User: The target is a Derbicusvirus virion structural protein: MLRSVYLEDQLMAHGAQGHQVDDFLKKARIIYRKNKRKQSAATHVNCEWQWDVKIGHGKNTIAYRLLDIDVLLRGTTIVMSHDTTFDSFDAIQLVIRNTTLRDIDQLNIYPPRYDAKRKQYYVRVSAKPNSFVYKSGARLYLRFSK

The starting design is a 64-residue minibinder: MSENLYRIAEALEEAIREAEESGDDGLLDVEVPLPDGTTFVLDNVTVEDLKEKYRAIQSYLESQ

A model of the two together, with the target as the first chain:
């Protein structure tokens, strides 16, 4: 079953009412999902697609944009508390508490790695391949304050 | 409900106000100490990036 607060919001934005949301979600599947977004060098101004995914069944379909993890995490670094180490921190809780990425079942959250160029640790967060909520991926940068 | 996100939103609103009042259109750094001892940091972001993140957080908080 495809269920998330984000999908329910998209359904209501497309005119669905409460009981119609439940009926839709019981039958819906992903019809089409765009796996990458192209940005033409010739048109720097408008590279936003109108939709990334189409879901539904039969004629009862909606199309909407996926939440772009790269945009949502852009520029973000979390400086950890003094008590936190590699072995003690919880990447899922970090994401839940400090970002709007709440549909954890739609994400791959990888073990921390070191970016030698930035001299910072990071957790890579990416959309699962068939996510109906998220697209792309990004590095959530970390600094252990010690 | 996340206390961290409320504090971040408060700080972003203030940073946006200050940047607009000063006419600052360059890159900004924002640091937000949080009650759990972490610090939320935005490095090298524009005012538009701040607004975009502020809107995303407010939309999330309103959906709670």
């Amino acid at each position: 079953m495809l269920r998330s607060v984000y999908l329910e919001d998209q359904l209501m934005a497309h005119g669905a009412q409460g009981h119609q949301v439940d009926d839709f979600l019981k039958k819906a599947r992903i019809i089409y999902r765009k796996n990458k977004r192209k940005q033409s060098a010739a048109t720097h101004v408008n590279c936003e697609w109108q939709w990334d995914v189409k879901i539904g069944h039969g004629k009862n379909t909606i199309a909407y944009r996926l939440l772009d993890i790269d945009v949502l995490l852009r520029g973000t670094t979390i400086v950890m508390s003094h008590d936190t180490t590699f072995d003690s921190f919880d990447a899922i809780q970090l994401v839940i508490r400090n970002t709007t990425l709440r549909d954890i079942d739609q994400l791959n959250i990888y073990p921390p790695r070191y970016d030698a160029k930035r001299k910072q640790y990071y957790v890579r967060v990416s959309a699962k391949p068939n996510s109906f909520v998220y697209k792309s991926g990004a590095r959530l940068y970390l600094r252990f304050s010690k | 409900m996340s206390e961290n996100l409320y504090r971040i939103a408060e700080a972003l609103e203030e940073a946006i106000r200050e940047a607009e009042e000063s006419g600052d259109d360059g890159l900004l750094d924002v640091e937000v100490p949080l009650p759990d001892g972490t610090t939320f940091v935005l490095d090298n972001v524009t005012v538009e990036d701040l607004k975009e993140k502020y809107r995303a957080i407010q939309s999330y908080l309103e959906s709670q």

How does it sit?

Reply: Its second strand pairs with the target, binder T39, V41 and D43 making backbone hydrogen bonds to target V79, T77 and G75. Its first helix meets target N98 and T99, and its second reaches L72, T100 and R102. All structures and binding effects here are computed predictions, not laboratory measurements.

User: How's binding affected by editing the binder from N to W at position 4?

Reply: N4 hydrogen-bonds to target N98. Predicted binding suffers badly. The mutant has no reliable pose, perhaps because tryptophan is too bulky here. The start remains the reference, the best design so far, on which each mutant is built.

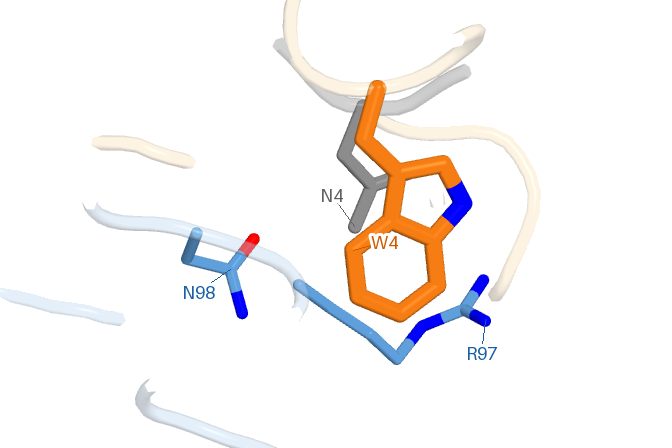
N to W at position 4, overlaid on the reference pose, with the old side chain gray, the new orange, and target R97 and N98 blue. Each close-up shows one of several predicted models, with close polar atoms joined by dashes; the discussion ignores those that don't recur across predictions.

User: Suppose K to Y at position 53 is introduced. What happens?

Reply: K53 hydrogen-bonds to target L72's backbone. Binding is expected to weaken. The mutant's placement is uncertain; a rigid ring may fit poorly here.

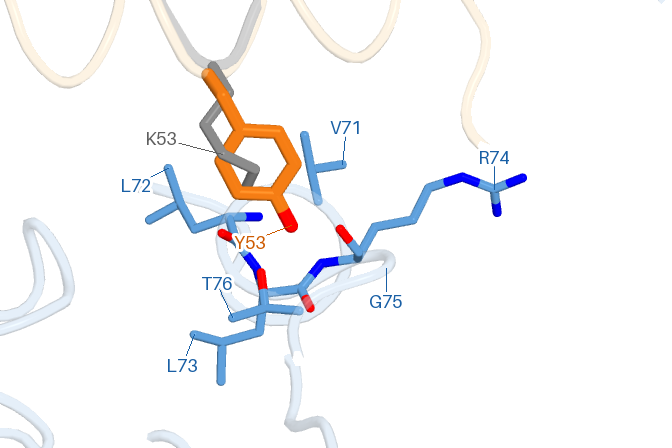
K to Y at position 53, overlaid on the reference pose near target L72.

User: Any benefit from T to Y at 38 with S to R at 63?

Reply: T38 grazes target I78 through S81 and N98; S63 hydrogen-bonds to target R102. No benefit or harm is predicted. Y38 lies against target I78, M80, S81 and L94, and R63 forms a salt bridge with target D9, but these contacts bring no evident gain. Neither edit is kept.

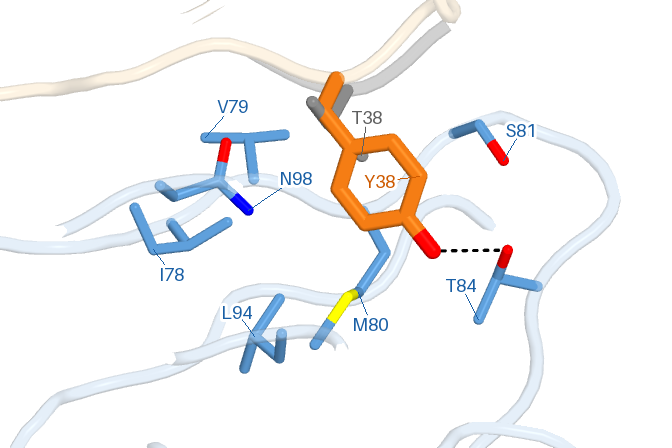
T to Y at position 38, beside target I78, M80 and L94.

User: How does binding shift with N to P at 4, D to Y at 49 and Y to E at 60?

Reply: N4 bonds to target N98, D49 brushes target R74, and Y60 rests on target T100 and R102. Predicted binding shifts sharply downward. No dependable pose emerges. Proline may disturb the helix, or losing the ring may cost packing.

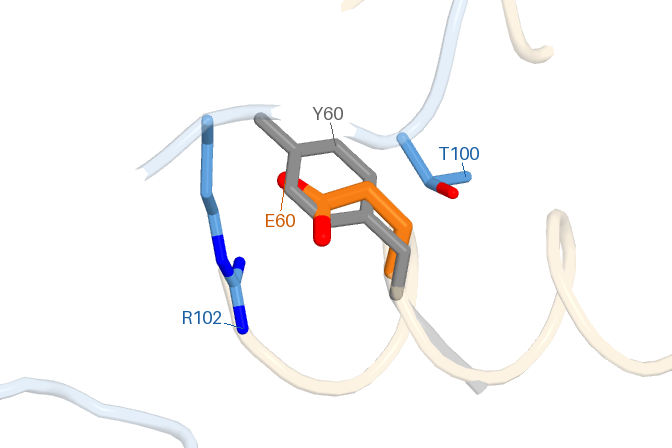
Y to E at position 60, overlaid on the reference pose near target T100 and R102.

User: Does K to R at position 53 leave affinity intact?

Reply: The lysine bonds to target L72's backbone. Predicted affinity actually rises greatly, making this the reference. Arginine hydrogen-bonds to target T76 and the backbones of L72 and R74, and contacts L73. Its branched, donor-rich tip probably helps seat the helix in this design.

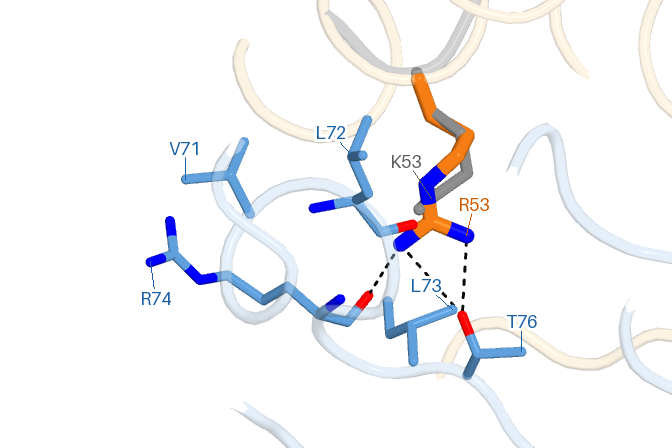
K to R at position 53, with target L72, R74 and T76.

User: How's binding affected by M to F at 1, T to M at 38 and V to R at 41?

Reply: M1 skims target R97, T38 skims the target strand, and V41 pairs with target T77. Modelled binding is far worse. F1 makes little contact, M38 meets target I78 and M80, and R41 stays paired but approaches target R143. Charge repulsion is plausible, though no edit is isolated.

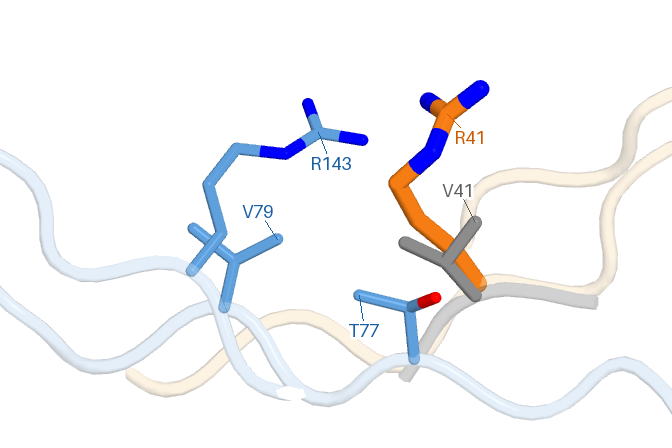
V to R at position 41, near target T77, V79 and R143.

User: Suppose Y to R at 6 and A to V at 56 go in together?

Reply: Y6 has no lasting target contact, and A56 lightly touches target L72 and T100. Binding is expected to weaken greatly. R6 stays unengaged, V56 presses on both those residues, and binder Y60 leaves target T100. These contacts don't readily explain so large a loss.

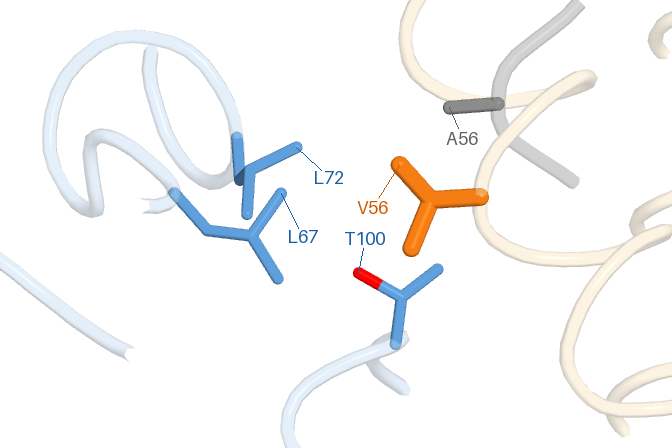
A to V at position 56, among target L67, L72 and T100.

User: Any benefit from L to Q at 5, F to V at 40 and A to V at 56?

Reply: L5 rests on target N98 and T99, F40 on target T76 and I78, and A56 grazes target L72 and T100. Yes, a predicted benefit, and all three join the reference. Q5 hydrogen-bonds to the target backbone at I96, R97 and T99, V40 retains target I78, and V56 meets target L67 and T100. Glutamine's amide may suit that exposed backbone, but the credit can't be divided.

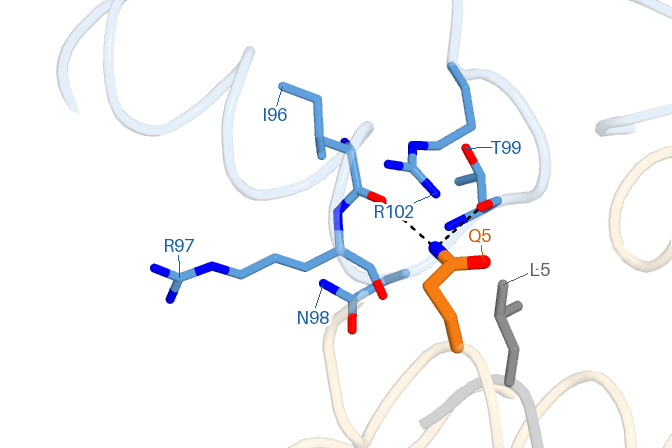
L to Q at position 5, beside target I96, R97 and T99.

User: How does binding shift, if at all, with V to I at 40 and S to I at 59?

Reply: V40 contacts target I78, and S59 hydrogen-bonds to target D9. Predicted binding shifts upward, so this becomes the reference. I40 spans target I78 and N98, while I59 lies against target Y6 and D9. Either or both may help by burying more surface.

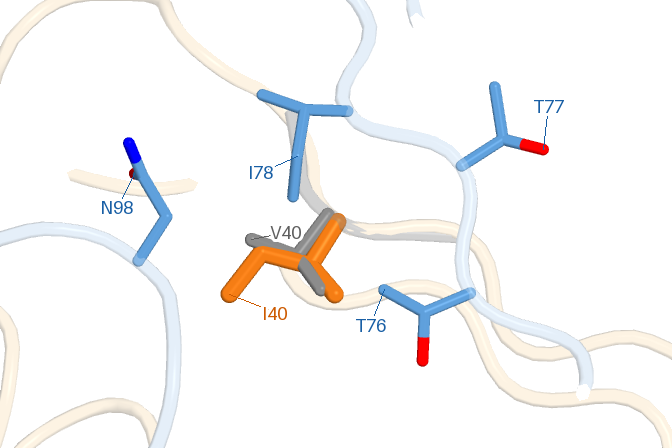
V to I at position 40, with target I78 and N98.

User: Do V to Y at 56 and Y to K at 60 leave affinity intact?

Reply: V56 touches target L67 and L72; Y60 lies against target V5 and R102 and bonds to D103. No, predicted affinity drops steeply. Y56 adds hydrogen bonds to target D103 and Y134, but K60 puts positive charge beside target R102. Repulsion, lost ring packing or crowding could be responsible.

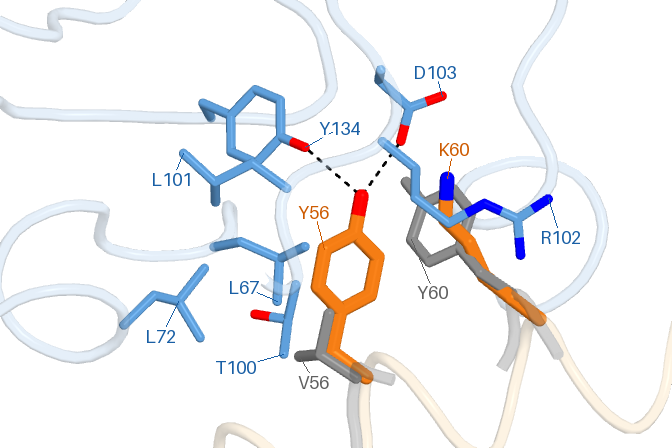
V to Y at position 56 and Y to K at 60, near target R102, D103 and Y134.

User: How's binding affected by T to V at 39, R to I at 53 and V to I at 56?

Reply: T39 pairs with target V79, R53 bonds to target V71, L72, R74 and T76, and V56 touches target L67 and L72. Predicted binding hardly changes, and the reference stays. V39 remains paired, I53 contacts target L72, and I56 target L67. Nonpolar packing may offset arginine's lost bonds.

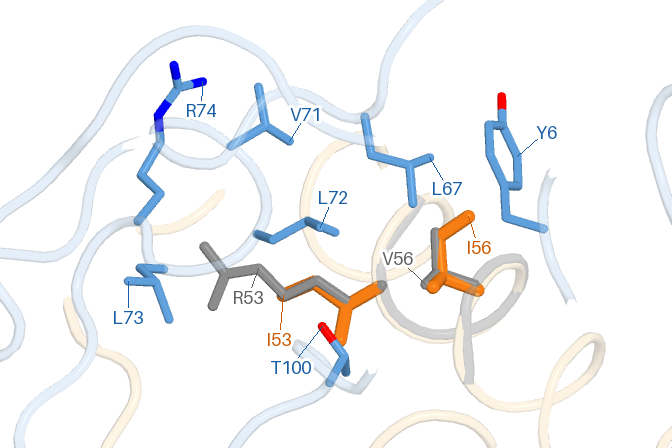
R to I at position 53 and V to I at 56, beside target L67 and L72.

User: Suppose D to N at 36 and G to R at 37 are introduced?

Reply: Both old residues brush target S81, and G37 also target V79. Little change is predicted. N36 has no steady partner, while R37 bonds to target S81 and forms a salt bridge with D83. Exposure to water may limit that bridge's value.

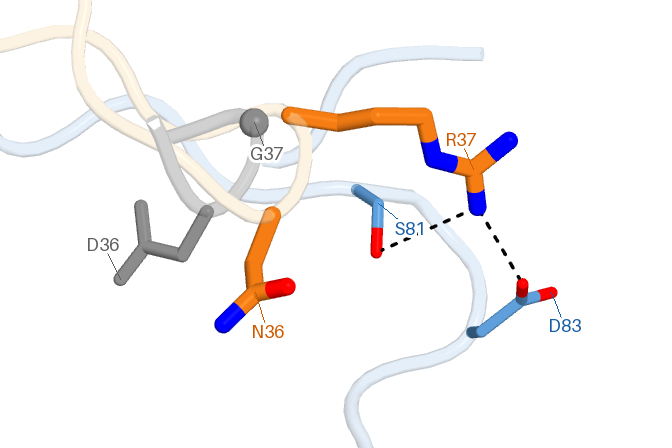
D to N at position 36 and G to R at 37, near target S81 and D83.

User: Any benefit from V to Y at position 41?

Reply: V41 pairs with target T77. The prediction is no benefit, no harm. Tyrosine adds contact with target V79 and keeps the backbone pairing, which probably matters more.

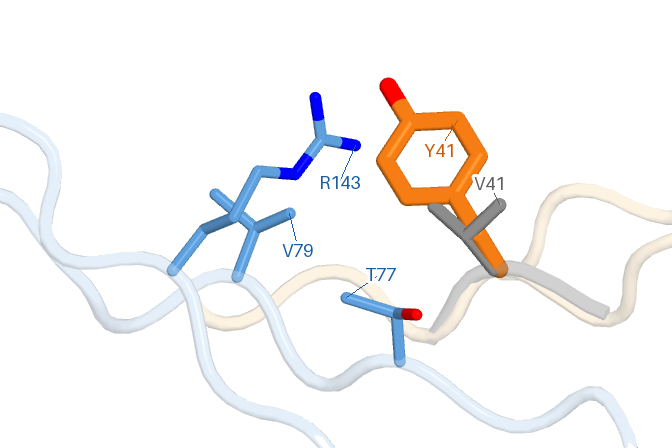
V to Y at position 41, with target T77 and V79.

User: How does binding shift with R to N at 53 and Y to F at 60?

Reply: R53 bonds around target L72, and Y60 to target D103. Predicted binding doesn't appreciably shift. N53 hydrogen-bonds to target L72 and T100; F60 still lies against target V5, R102 and D103, suggesting the ring matters more than its hydroxyl.

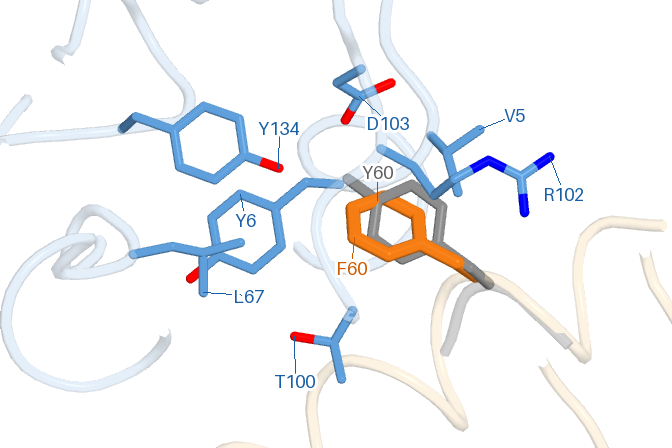
Y to F at position 60, among target V5, R102 and D103.

User: Does Q to R at position 5 leave affinity intact?

Reply: Q5 bonds to the target backbone at I96 and T99. Yes, predicted affinity is about intact. R5 loses those bonds and lies against target R102 despite their like charges. The contacts don't explain this tolerance.

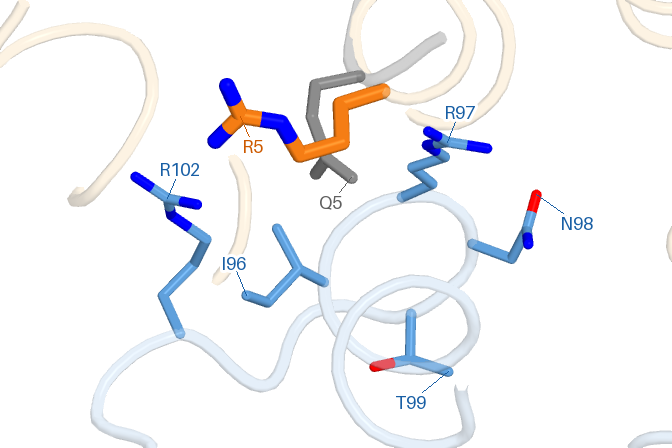
Q to R at position 5, near target I96, T99 and R102.

User: How's binding affected by D to E at position 43?

Reply: D43 pairs with target G75. Modelled binding isn't really affected. Glutamate keeps that backbone bond, so the extra length probably matters little.

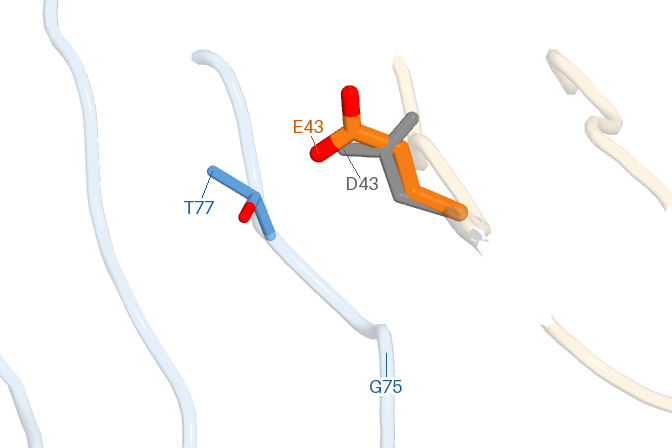
D to E at position 43, beside target G75 and T77.

User: Which design comes out best, and what does this target want?

Reply: The best carries Q5, I40, R53, V56 and I59, has a confident modelled interface, and is predicted to bind far better than the start: MSENQYRIAEALEEAIREAEESGDDGLLDVEVPLPDGTTIVLDNVTVEDLKERYRVIQIYLESQ

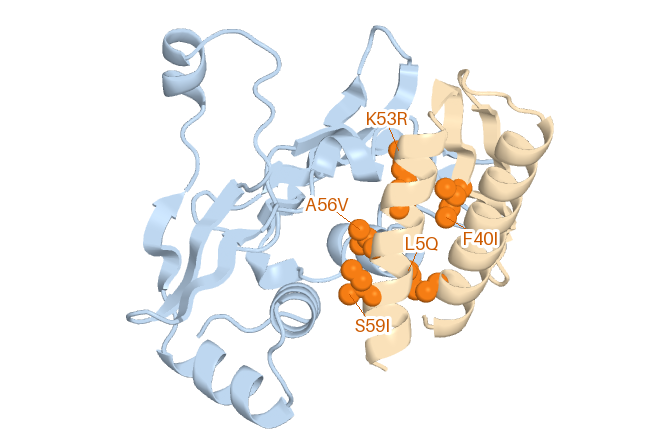
The final complex, target pale blue and binder pale orange, with side chains that differ from the start as orange spheres.

The predictions favor a binder strand paired through its backbone at 39, 41 and 43, where side chains can vary, with a hydrophobic residue at 40 against target I78. In the first helix, they favor amides at 4 and 5 facing target I96 through T99, though 5 tolerates arginine.

In the second helix, they favor arginine at 53 over lysine or tyrosine, although isoleucine and asparagine hold up in later combinations. Compact nonpolar residues appear to suit 56 and 59, and an aromatic ring 60.

They disfavor tryptophan at 4. Proline at 4, arginine at 6 or 41, tyrosine at 56 and either charge at 60 are also suspect, but appear only alongside other edits.